User: The target is a bacterial response regulator.

Target sequence: MKKAIKVLLVDDEVDFVNTLAQRLKMRELVVDTVYDGAQALSFIKKIEPDVIVLDLKMPGLHGIDVLREIKNIKPAIQVIILTGHGTEKNAVEAKNLGGFDFLRKPADIDLLVAKIKEAFTEKIERAMTAITFAEEGVFDTAKKIIKKEE

Starting minibinder sequence: NRKEDEEEYDKINDIFINILMILADMIAALKKSGEDPELYIEVAELYKKVLPAFKEFRRAWKKKKAAWQ

The two are predicted to dock like this:
């Protein structure tokens, strides 16, 4: 069974974000939309997406502040910035806060889907690596018991 | 071509993720039950071989994509 990647789109441009959501759904992604930073932060407390696509310039909370708070609350969520007027300073800042990537509007849909898949893959790799660390002691103990009985 | 290579990568990537998820689920279940420590060891050992292979596969792909520039 193939696990569907859960994506939350955060953008105050309602027509743009709803159109983008439909295009991503056609690519077998599970997509939800919210229209500002406060809605995004409320959403992730109830339903944890795998990847958030986040605009920077929104009324209320600026996207950089939203990114910071997402990483505080749910650090495993991958964040891709997609914005029309981002600066190089914004891109560096997003990277330092743990954003996965920074893209400019208008974004190629194939590129955005590829970036979403890469971000999800990185999330999975990190989770699987954490399992290795958690199991290391138990695994080593079991190997010692078997080796001793030989 | 590049598009065909990306589709092949996606398929193999999905296979790795599915295998790792299944193995992780088996590890959790075998730990909880405690019934079969030999199977636990075998599954954990396989997991520890598959994860580095997945990481290497991703590194090789990133290197291939960089060469397309």
């Amino acid at each position: 069974m193939k696990k569907a990647i859960k994506v939350l789109l955060v953008d105050d441009e309602v027509d743009f974000v709803n159109t983008l959501a439909q295009r991503l759904k056609m690519r077998e992604l599970v997509v939800d939309t919210v229209y500002d930073g406060a809605q995004a932060l409320s959403f992730i407390k109830k339903i944890e997406p795998d990847v958030i696509v986040l605009d920077l310039k929104m009324p209320g909370l600026h996207g950089i502040d939203v990114l910071r708070e997402i990483k505080n609350i749910k650090p495993a969520i991958q964040v891709i910035i997609l914005t029309g007027h981002g600066t190089e300073k914004n891109a560096v800042e997003a990277k330092n806060l743990g954003g996965f990537d920074f893209l400019r509007k208008p974004a190629d849909i194939d590129l955005l889907v590829a970036k979403i898949k890469e971000a999800f893959t990185e999330k999975i790799e990190r989770a699987m690596t954490a399992i290795t660390f958690a199991e290391e002691g138990v695994f080593d103990t079991a190997k010692k018991i078997i080796k001793k009985e030989e | 071509n590049r598009k065909e290579d990306e589709e092949e990568y996606d398929k193999i990537n999905d296979i790795f993720i599915n295998i790792l998820m299944i193995l992780a689920d088996m590890i959790a279940a075998l730990k909880k039950s405690g019934e079969d420590p030999e199977l636990y060891i075998e599954v954990a050992e396989l997991y520890k071989k598959v994860l580095p292979a997945f990481k290497e596969f991703r590194r090789a792909w990133k290197k291939k994509k960089a060469a397309w520039q």

Advisor: All structures and outcomes here are computed rather than measured, with each swap's effect inferred from a prediction of the complex.

User: What happens with Ile17Leu, Tyr47Lys and Arg58Leu in the binder?

Advisor: Ile17 rests against target Ile124. Tyr47 contacts target Met128 and Ile131 and hydrogen-bonds to the Met128 backbone, while Arg58 forms salt bridges with target Glu122 and Glu125. The swaps are predicted to weaken binding, and no reliable pose emerges. Losing the ring and the salt bridges could both matter, but their effects cannot be separated.

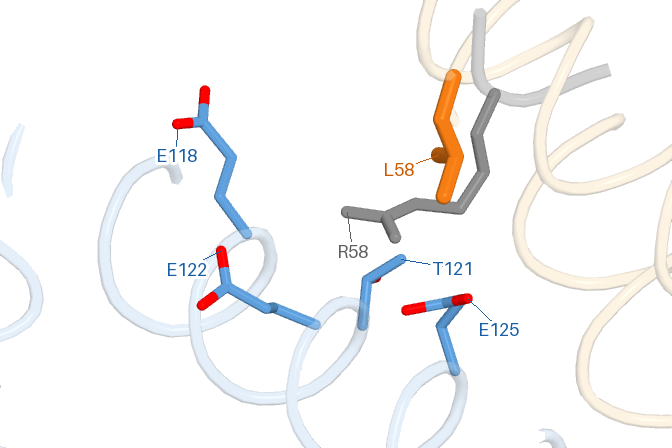
Arg58Leu is shown with target Glu118, Thr121, Glu122 and Glu125, with the old side chain gray, the new one orange and target residues blue. The close-ups each come from a single predicted structure, whose polar contacts are dashed; the text counts only contacts that most of the models share.

User: What about Pro37Leu and Ile41Val, in the binder's second helix?

Advisor: Pro37 has no consistent target contact, and Ile41 lies against target Ala142 and Ile146. The modelled interface improves, making this the running best. Leu37 reaches target Ala142, Ile145 and Ile146, while Val41 keeps the old partners and adds target Phe139 and Lys143. The pair probably covers this largely hydrophobic patch better, though neither swap can be credited alone.

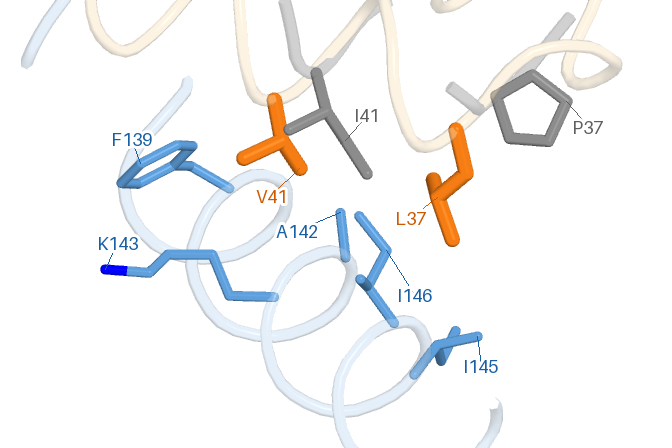
Pro37Leu and Ile41Val appear beside target Phe139, Ala142, Lys143, Ile145 and Ile146.

User: How do Tyr40Trp and Lys48Trp fare?

Advisor: Tyr40 hydrogen-bonds to target Glu135 and lies against Val138, Phe139 and Ala142. Binder Lys48 also touches that phenylalanine. This variant is predicted to be strongly deleterious, and the binder cannot be placed with confidence. Two bulky indoles may crowd the surface, and tryptophan lacks tyrosine's hydroxyl.

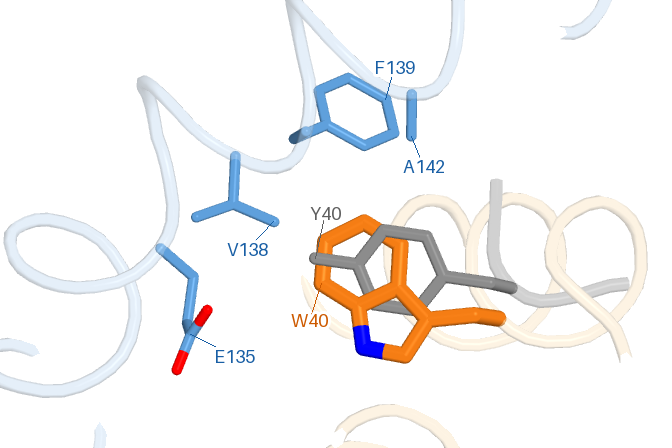
Tyr40Trp is drawn with target Glu135, Val138, Phe139 and Ala142.

User: And Asp5Glu with Asp10Glu, in the first helix?

Advisor: Asp5 makes no lasting contact, and Asp10 only grazes target Lys117. The pair is predicted to be neutral and is not kept. Glu5 stays out of the interface, while Glu10 forms a salt bridge with Lys117. That may add little because water competes for charges at an interface's edge.

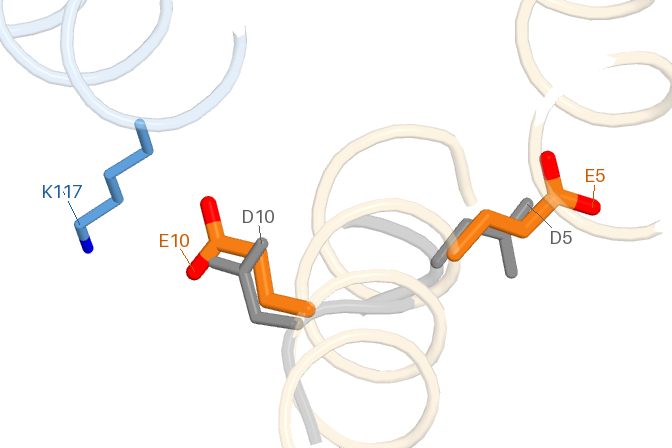
Asp5Glu and Asp10Glu are shown with target Lys117.

User: What do Leu20Ile and Val41Ile do?

Advisor: Leu20 sits against target Met128, and Val41 meets target Phe139, Ala142, Lys143 and Ile146. The modelled interface deteriorates sharply, leaving no dependable pose. The starting design accommodates Ile41, so suspicion leans toward position 20, where branching close to the backbone may spoil the fit. That swap is not tested alone, however.

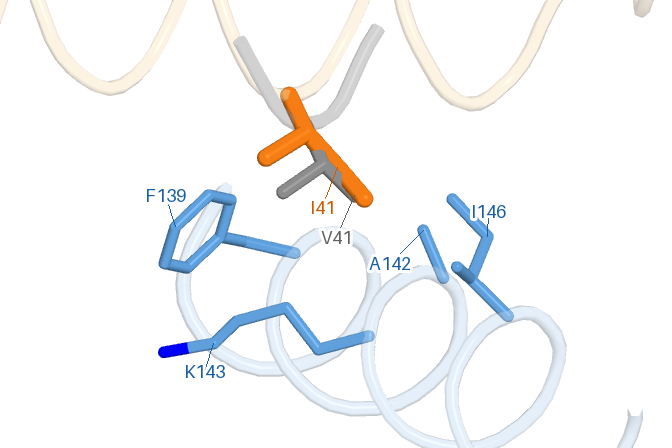
Val41Ile appears with target Phe139, Ala142, Lys143 and Ile146.

User: What comes of Leu37Phe with Tyr47Lys?

Advisor: Leu37 covers target Ala142, Ile145 and Ile146. Tyr47 touches target Met128, Ile131 and Thr132 and makes its backbone hydrogen bond. Binding is predicted to weaken, and the new contacts are uncertain. Both variants containing Lys47 lose ground, hinting that a charge suits this mostly nonpolar spot poorly, although each includes other swaps.

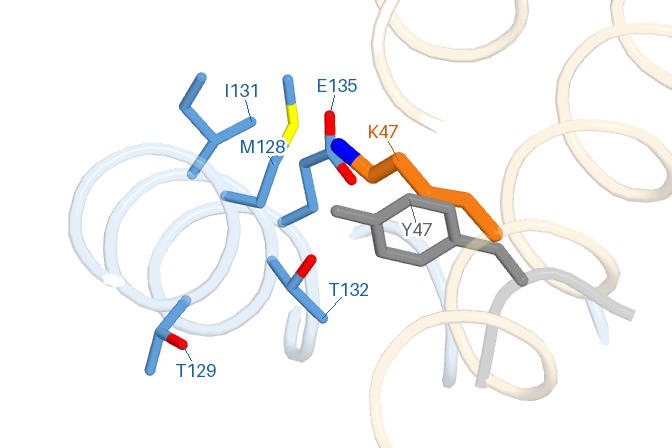
Tyr47Lys is drawn beside target Met128, Thr129, Ile131, Thr132 and Glu135.

User: How about Ile17Ala and Ile27Ala?

Advisor: These first-helix isoleucines contact target Ile124 and Glu135, respectively. Replacing both is predicted to weaken binding greatly. There is no trustworthy pose to inspect, but alanine's methyl group is plausibly too short to maintain the packing.

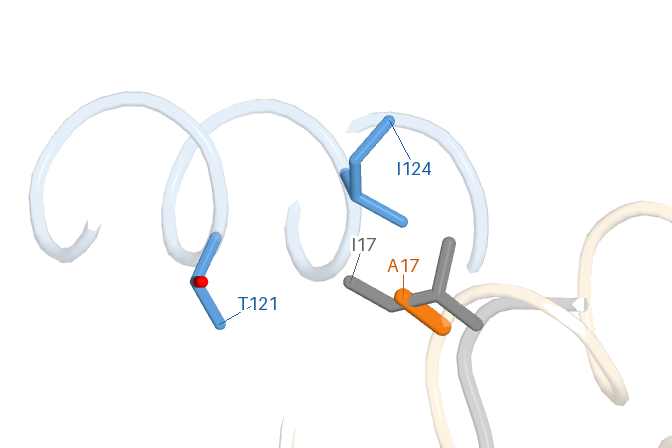
Ile17Ala is shown near target Thr121 and Ile124.

User: What is the effect of Lys31Gln, Tyr40Glu and Lys48Gly?

Advisor: Lys31 forms a salt bridge with target Glu135, Tyr40 hydrogen-bonds to it, and both Tyr40 and Lys48 lean on target Phe139. The combination is predicted to be highly deleterious, with no clear binding arrangement. It removes a positive charge and adds a negative one near Glu135, which could cause repulsion. Glycine may also destabilize the second helix.

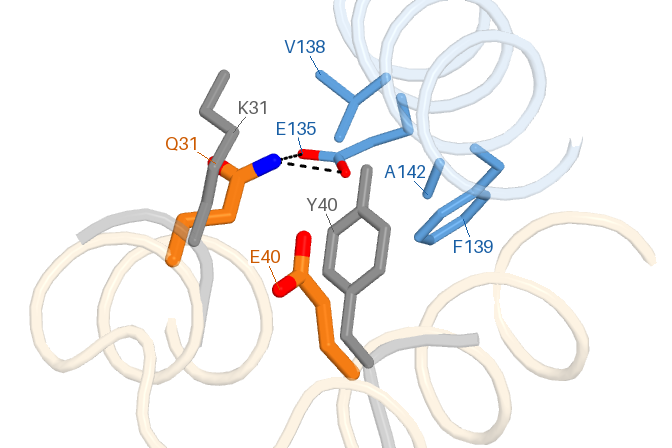
Tyr40Glu and Lys31Gln appear with target Glu135, Val138, Phe139 and Ala142.

User: And Leu20Tyr together with Glu45Arg?

Advisor: Leu20 contacts target Met128, while Glu45 touches target Phe139 and pairs with Lys143. Here the modelled interface deteriorates severely, and the binder's placement is unresolved. Tyrosine may be too large for position 20, and arginine would put a positive charge near the target's lysine. Either could contribute.

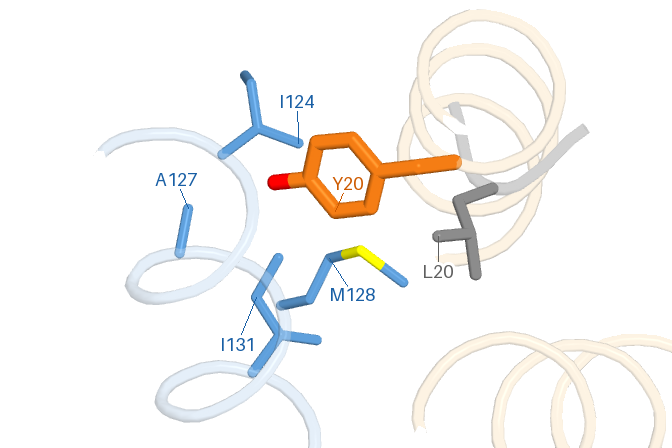
Leu20Tyr is drawn with target Ile124, Ala127, Met128 and Ile131.

User: What happens with Ile27Arg, Lys31Asn and Glu38Lys?

Advisor: Ile27 and Lys31 both lie against target Glu135, the lysine forming a salt bridge, and Glu38 touches target Ile146. This set is predicted to strengthen binding, so all three swaps join the running best. Arg27 and Lys38 keep their predecessors' partners, while Asn31 only brushes target Glu135 and Val138. Binder Lys48 gains a salt bridge to target Glu136, but binder Tyr40 loses its hydrogen bond, and Leu37 and Val41 lose some packing. These mixed changes do not readily explain the gain.

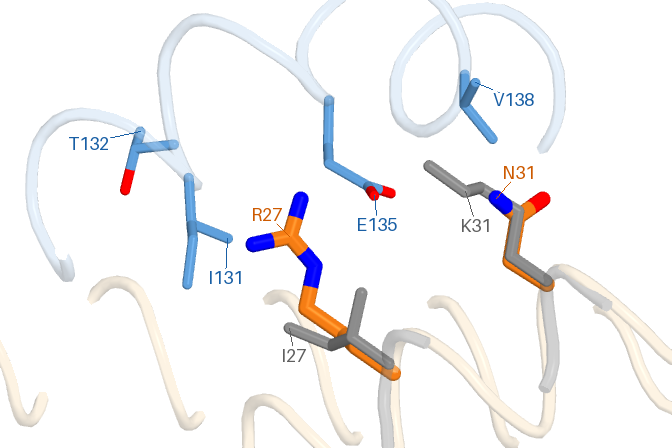
Ile27Arg and Lys31Asn are shown beside target Ile131, Thr132, Glu135 and Val138.

User: How does the variant with Ala44Phe, Lys48Ile and Arg58Val compare?

Advisor: Ala44 and Lys48 both meet target Phe139. Lys48 also pairs with target Glu136, and Arg58 with target Glu122 and Glu125. Much weaker binding is predicted, without a credible pose. A phenylalanine may not fit where alanine sits so close to the target, and the other two swaps remove the charges needed for those salt bridges.

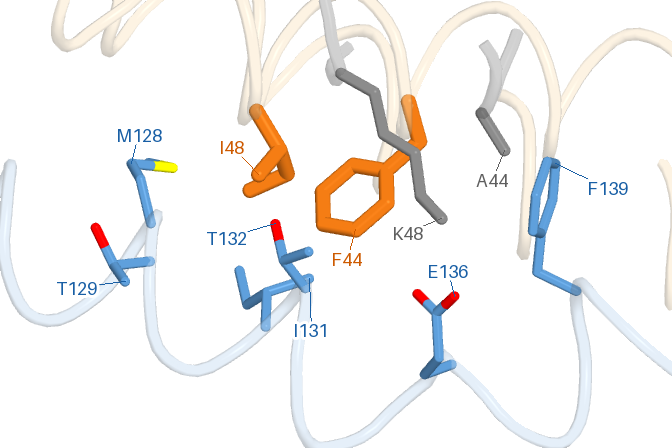
Ala44Phe and Lys48Ile are overlaid on the earlier design's pose, with target Met128, Thr129, Ile131, Thr132, Glu136 and Phe139.

User: What about Asp14Leu and Leu37Ala?

Advisor: Asp14 lightly touches target Lys2, and Leu37 rests on target Ile145 and Ile146. The modelled interface deteriorates. Leu14 finds no steady partner, while Ala37 contacts target Ala142 and Ile145 but not Ile146. Reduced hydrophobic coverage is a plausible cause, as is removing a negative charge near Lys2.

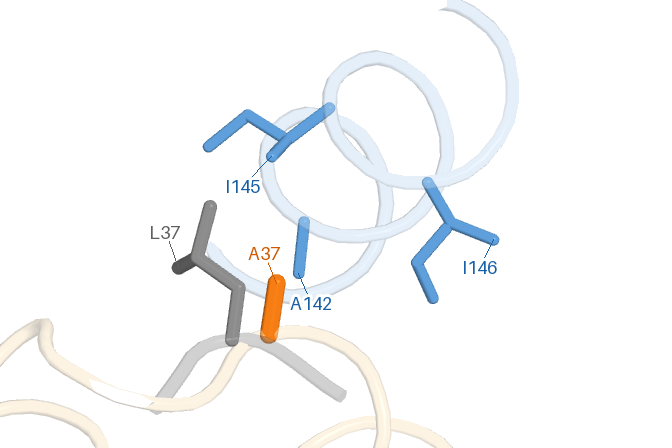
Leu37Ala appears with target Ala142, Ile145 and Ile146.

User: What do Met21Ala and Lys65Tyr do?

Advisor: Met21 lies against target Met128, and Lys65, near the end of the second helix, forms a salt bridge with target Glu118. Together the swaps are predicted to be deleterious. Ala21 scarcely reaches Met128, and Tyr65 has no consistent contact, so the cost may come from lost packing, lost charge pairing or both.

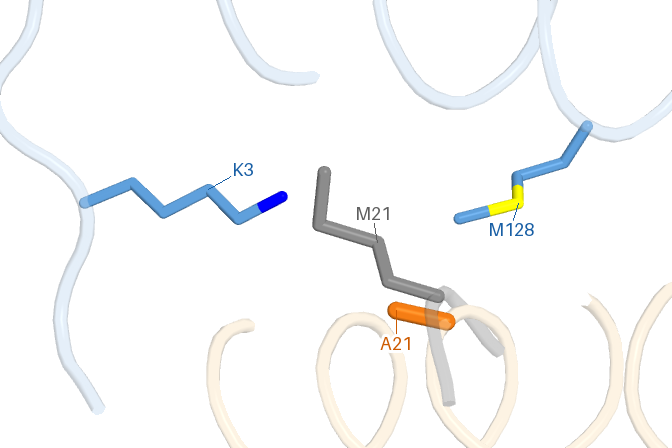
Met21Ala is drawn with target Lys3 and Met128.

User: And Ile17Trp with Lys65Asn?

Advisor: Ile17 contacts target Ile124, and Lys65 pairs with target Glu118. This variant is predicted to weaken binding substantially, and its pose is too uncertain to read. Tryptophan may overfill the space beside Ile124, while neutral asparagine cannot replace the salt bridge.

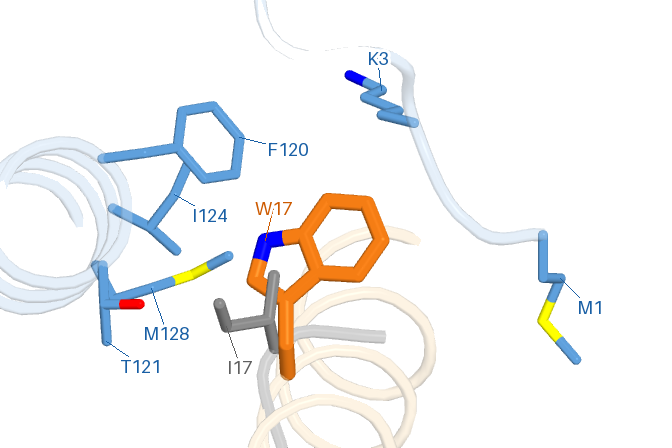
Ile17Trp is shown among target Met1, Lys3, Phe120, Thr121, Ile124 and Met128.

User: How do Glu6Lys and Leu51Val fare?

Advisor: Glu6 has no regular target partner, whereas Leu51 sits on target Met128 and Thr129. The modelled interface deteriorates markedly. Lys6 remains out of contact, and Val51 only skims target Met128, Thr129 and Thr132. Despite some new contacts elsewhere, binder Met21 loses its packing with target Met128, as does binder Tyr40 with target Phe139. Shortening a central side chain seems the likelier cause, though the charge reversal cannot be excluded.

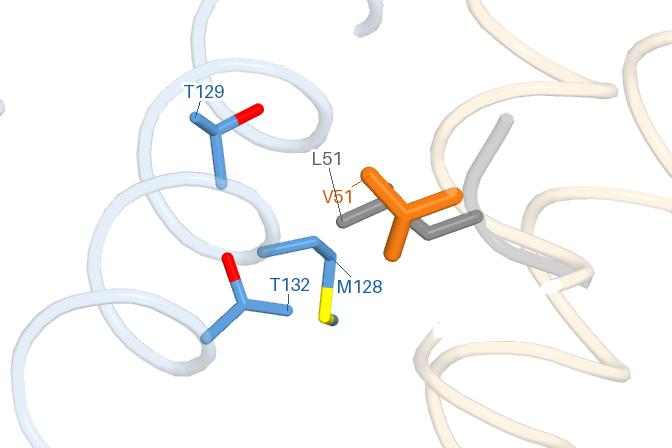
Leu51Val appears beside target Met128, Thr129 and Thr132.

User: What comes of Arg27Ile and Tyr47His?

Advisor: Arg27 lies against target Glu135. Tyr47 contacts target Met128 and Ile131 and hydrogen-bonds to the Met128 backbone. The modelled interface improves greatly, and this variant becomes the running best. The restored Ile27 still touches Glu135, and His47 keeps the ring's packing without the hydrogen bond. Binder Ile17 gains target Phe120 and Thr121, and binder Ala24 reaches Met128, although binder Lys48 loses its salt bridge. The smaller ring may let the first helix settle closer, but the return to isoleucine could also contribute.

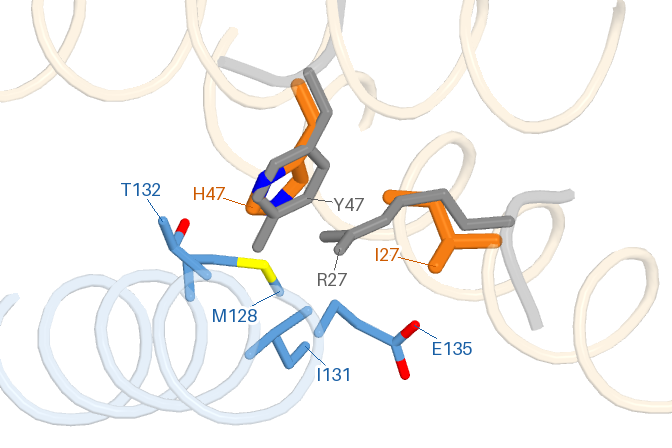
Tyr47His and Arg27Ile are drawn with target Met128, Ile131, Thr132 and Glu135.

User: What happens with Met21Leu and Arg58Phe?

Advisor: Met21 now only grazes target Met128. Arg58 lies along target Thr121 and Glu125 and forms salt bridges with Glu122 and Glu125. The swaps are predicted to be strongly deleterious. Leu21 makes faint contact with target Ile124 and Met128, while Phe58 rests against target Glu118, Thr121 and Glu122. Binder Ile17 and His47 also lose some packing. An uncharged ring probably serves this acidic patch poorly, although Leu21 may share the blame.

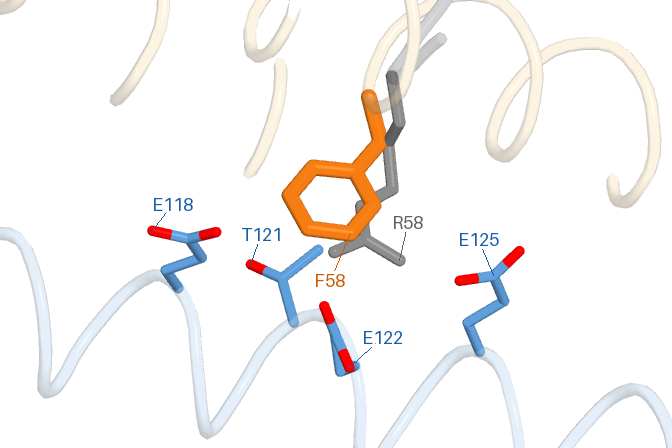
Arg58Phe is shown with target Glu118, Thr121, Glu122 and Glu125.

User: Which design is best overall, and what does this target want from a binder?

Advisor: The best is the variant that introduces Arg27Ile and Tyr47His. It differs from the start by Lys31Asn, Pro37Leu, Glu38Lys, Ile41Val and Tyr47His, and its modelled interface is confident and far better.

Its sequence is: NRKEDEEEYDKINDIFINILMILADMIAALNKSGEDLKLYVEVAELHKKVLPAFKEFRRAWKKKKAAWQ

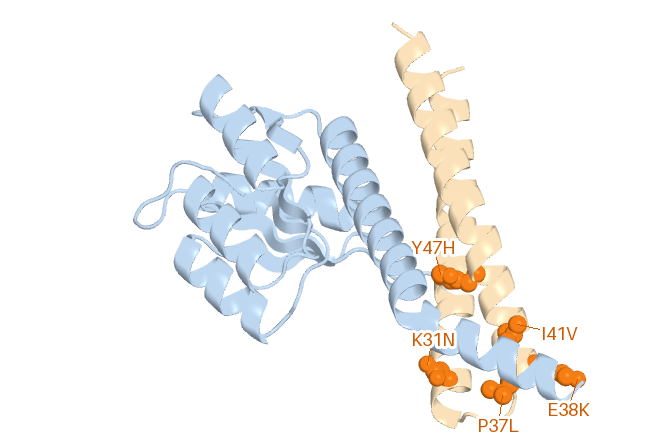
The whole final complex shows the target in pale blue and the binder in pale orange, with side chains that differ from the start as orange spheres.

The predictions favor closely fitted side chains along the target's helical surface from Glu118 to Ile146. Because every variant combines swaps, preferences at single positions remain inferences.

At the center, they favor medium-sized hydrophobic residues, with binder Ile17 against target Phe120, Thr121 and Ile124, and binder Leu20 and Leu51 against target Met128. Binder Ala24 and the compact ring of His47 complete the packing around that methionine.

Toward the target's C-terminus, the binder's aliphatic Leu37 and Val41, aromatic Tyr40 and small Ala44 cover the patch formed by target Phe139, Ala142, Ile145 and Ile146. Nearby, target Glu135 receives packing from binder Ile27 and hydrogen bonds from Asn31 and Tyr40. At the other end, positive charges are favored, with binder Arg58 pairing with target Glu122 and Glu125, and binder Lys65 with target Glu118.

The predictions argue against bulkier rings at binder positions 17, 20, 40 and 44, shorter side chains at 17, 37 and 51, lysine at 47, and removing the charge at 58 or 65. An added salt bridge at the edge need not help, and even swaps as mild as Leu20Ile and Leu51Val appear in variants predicted to bind much more weakly.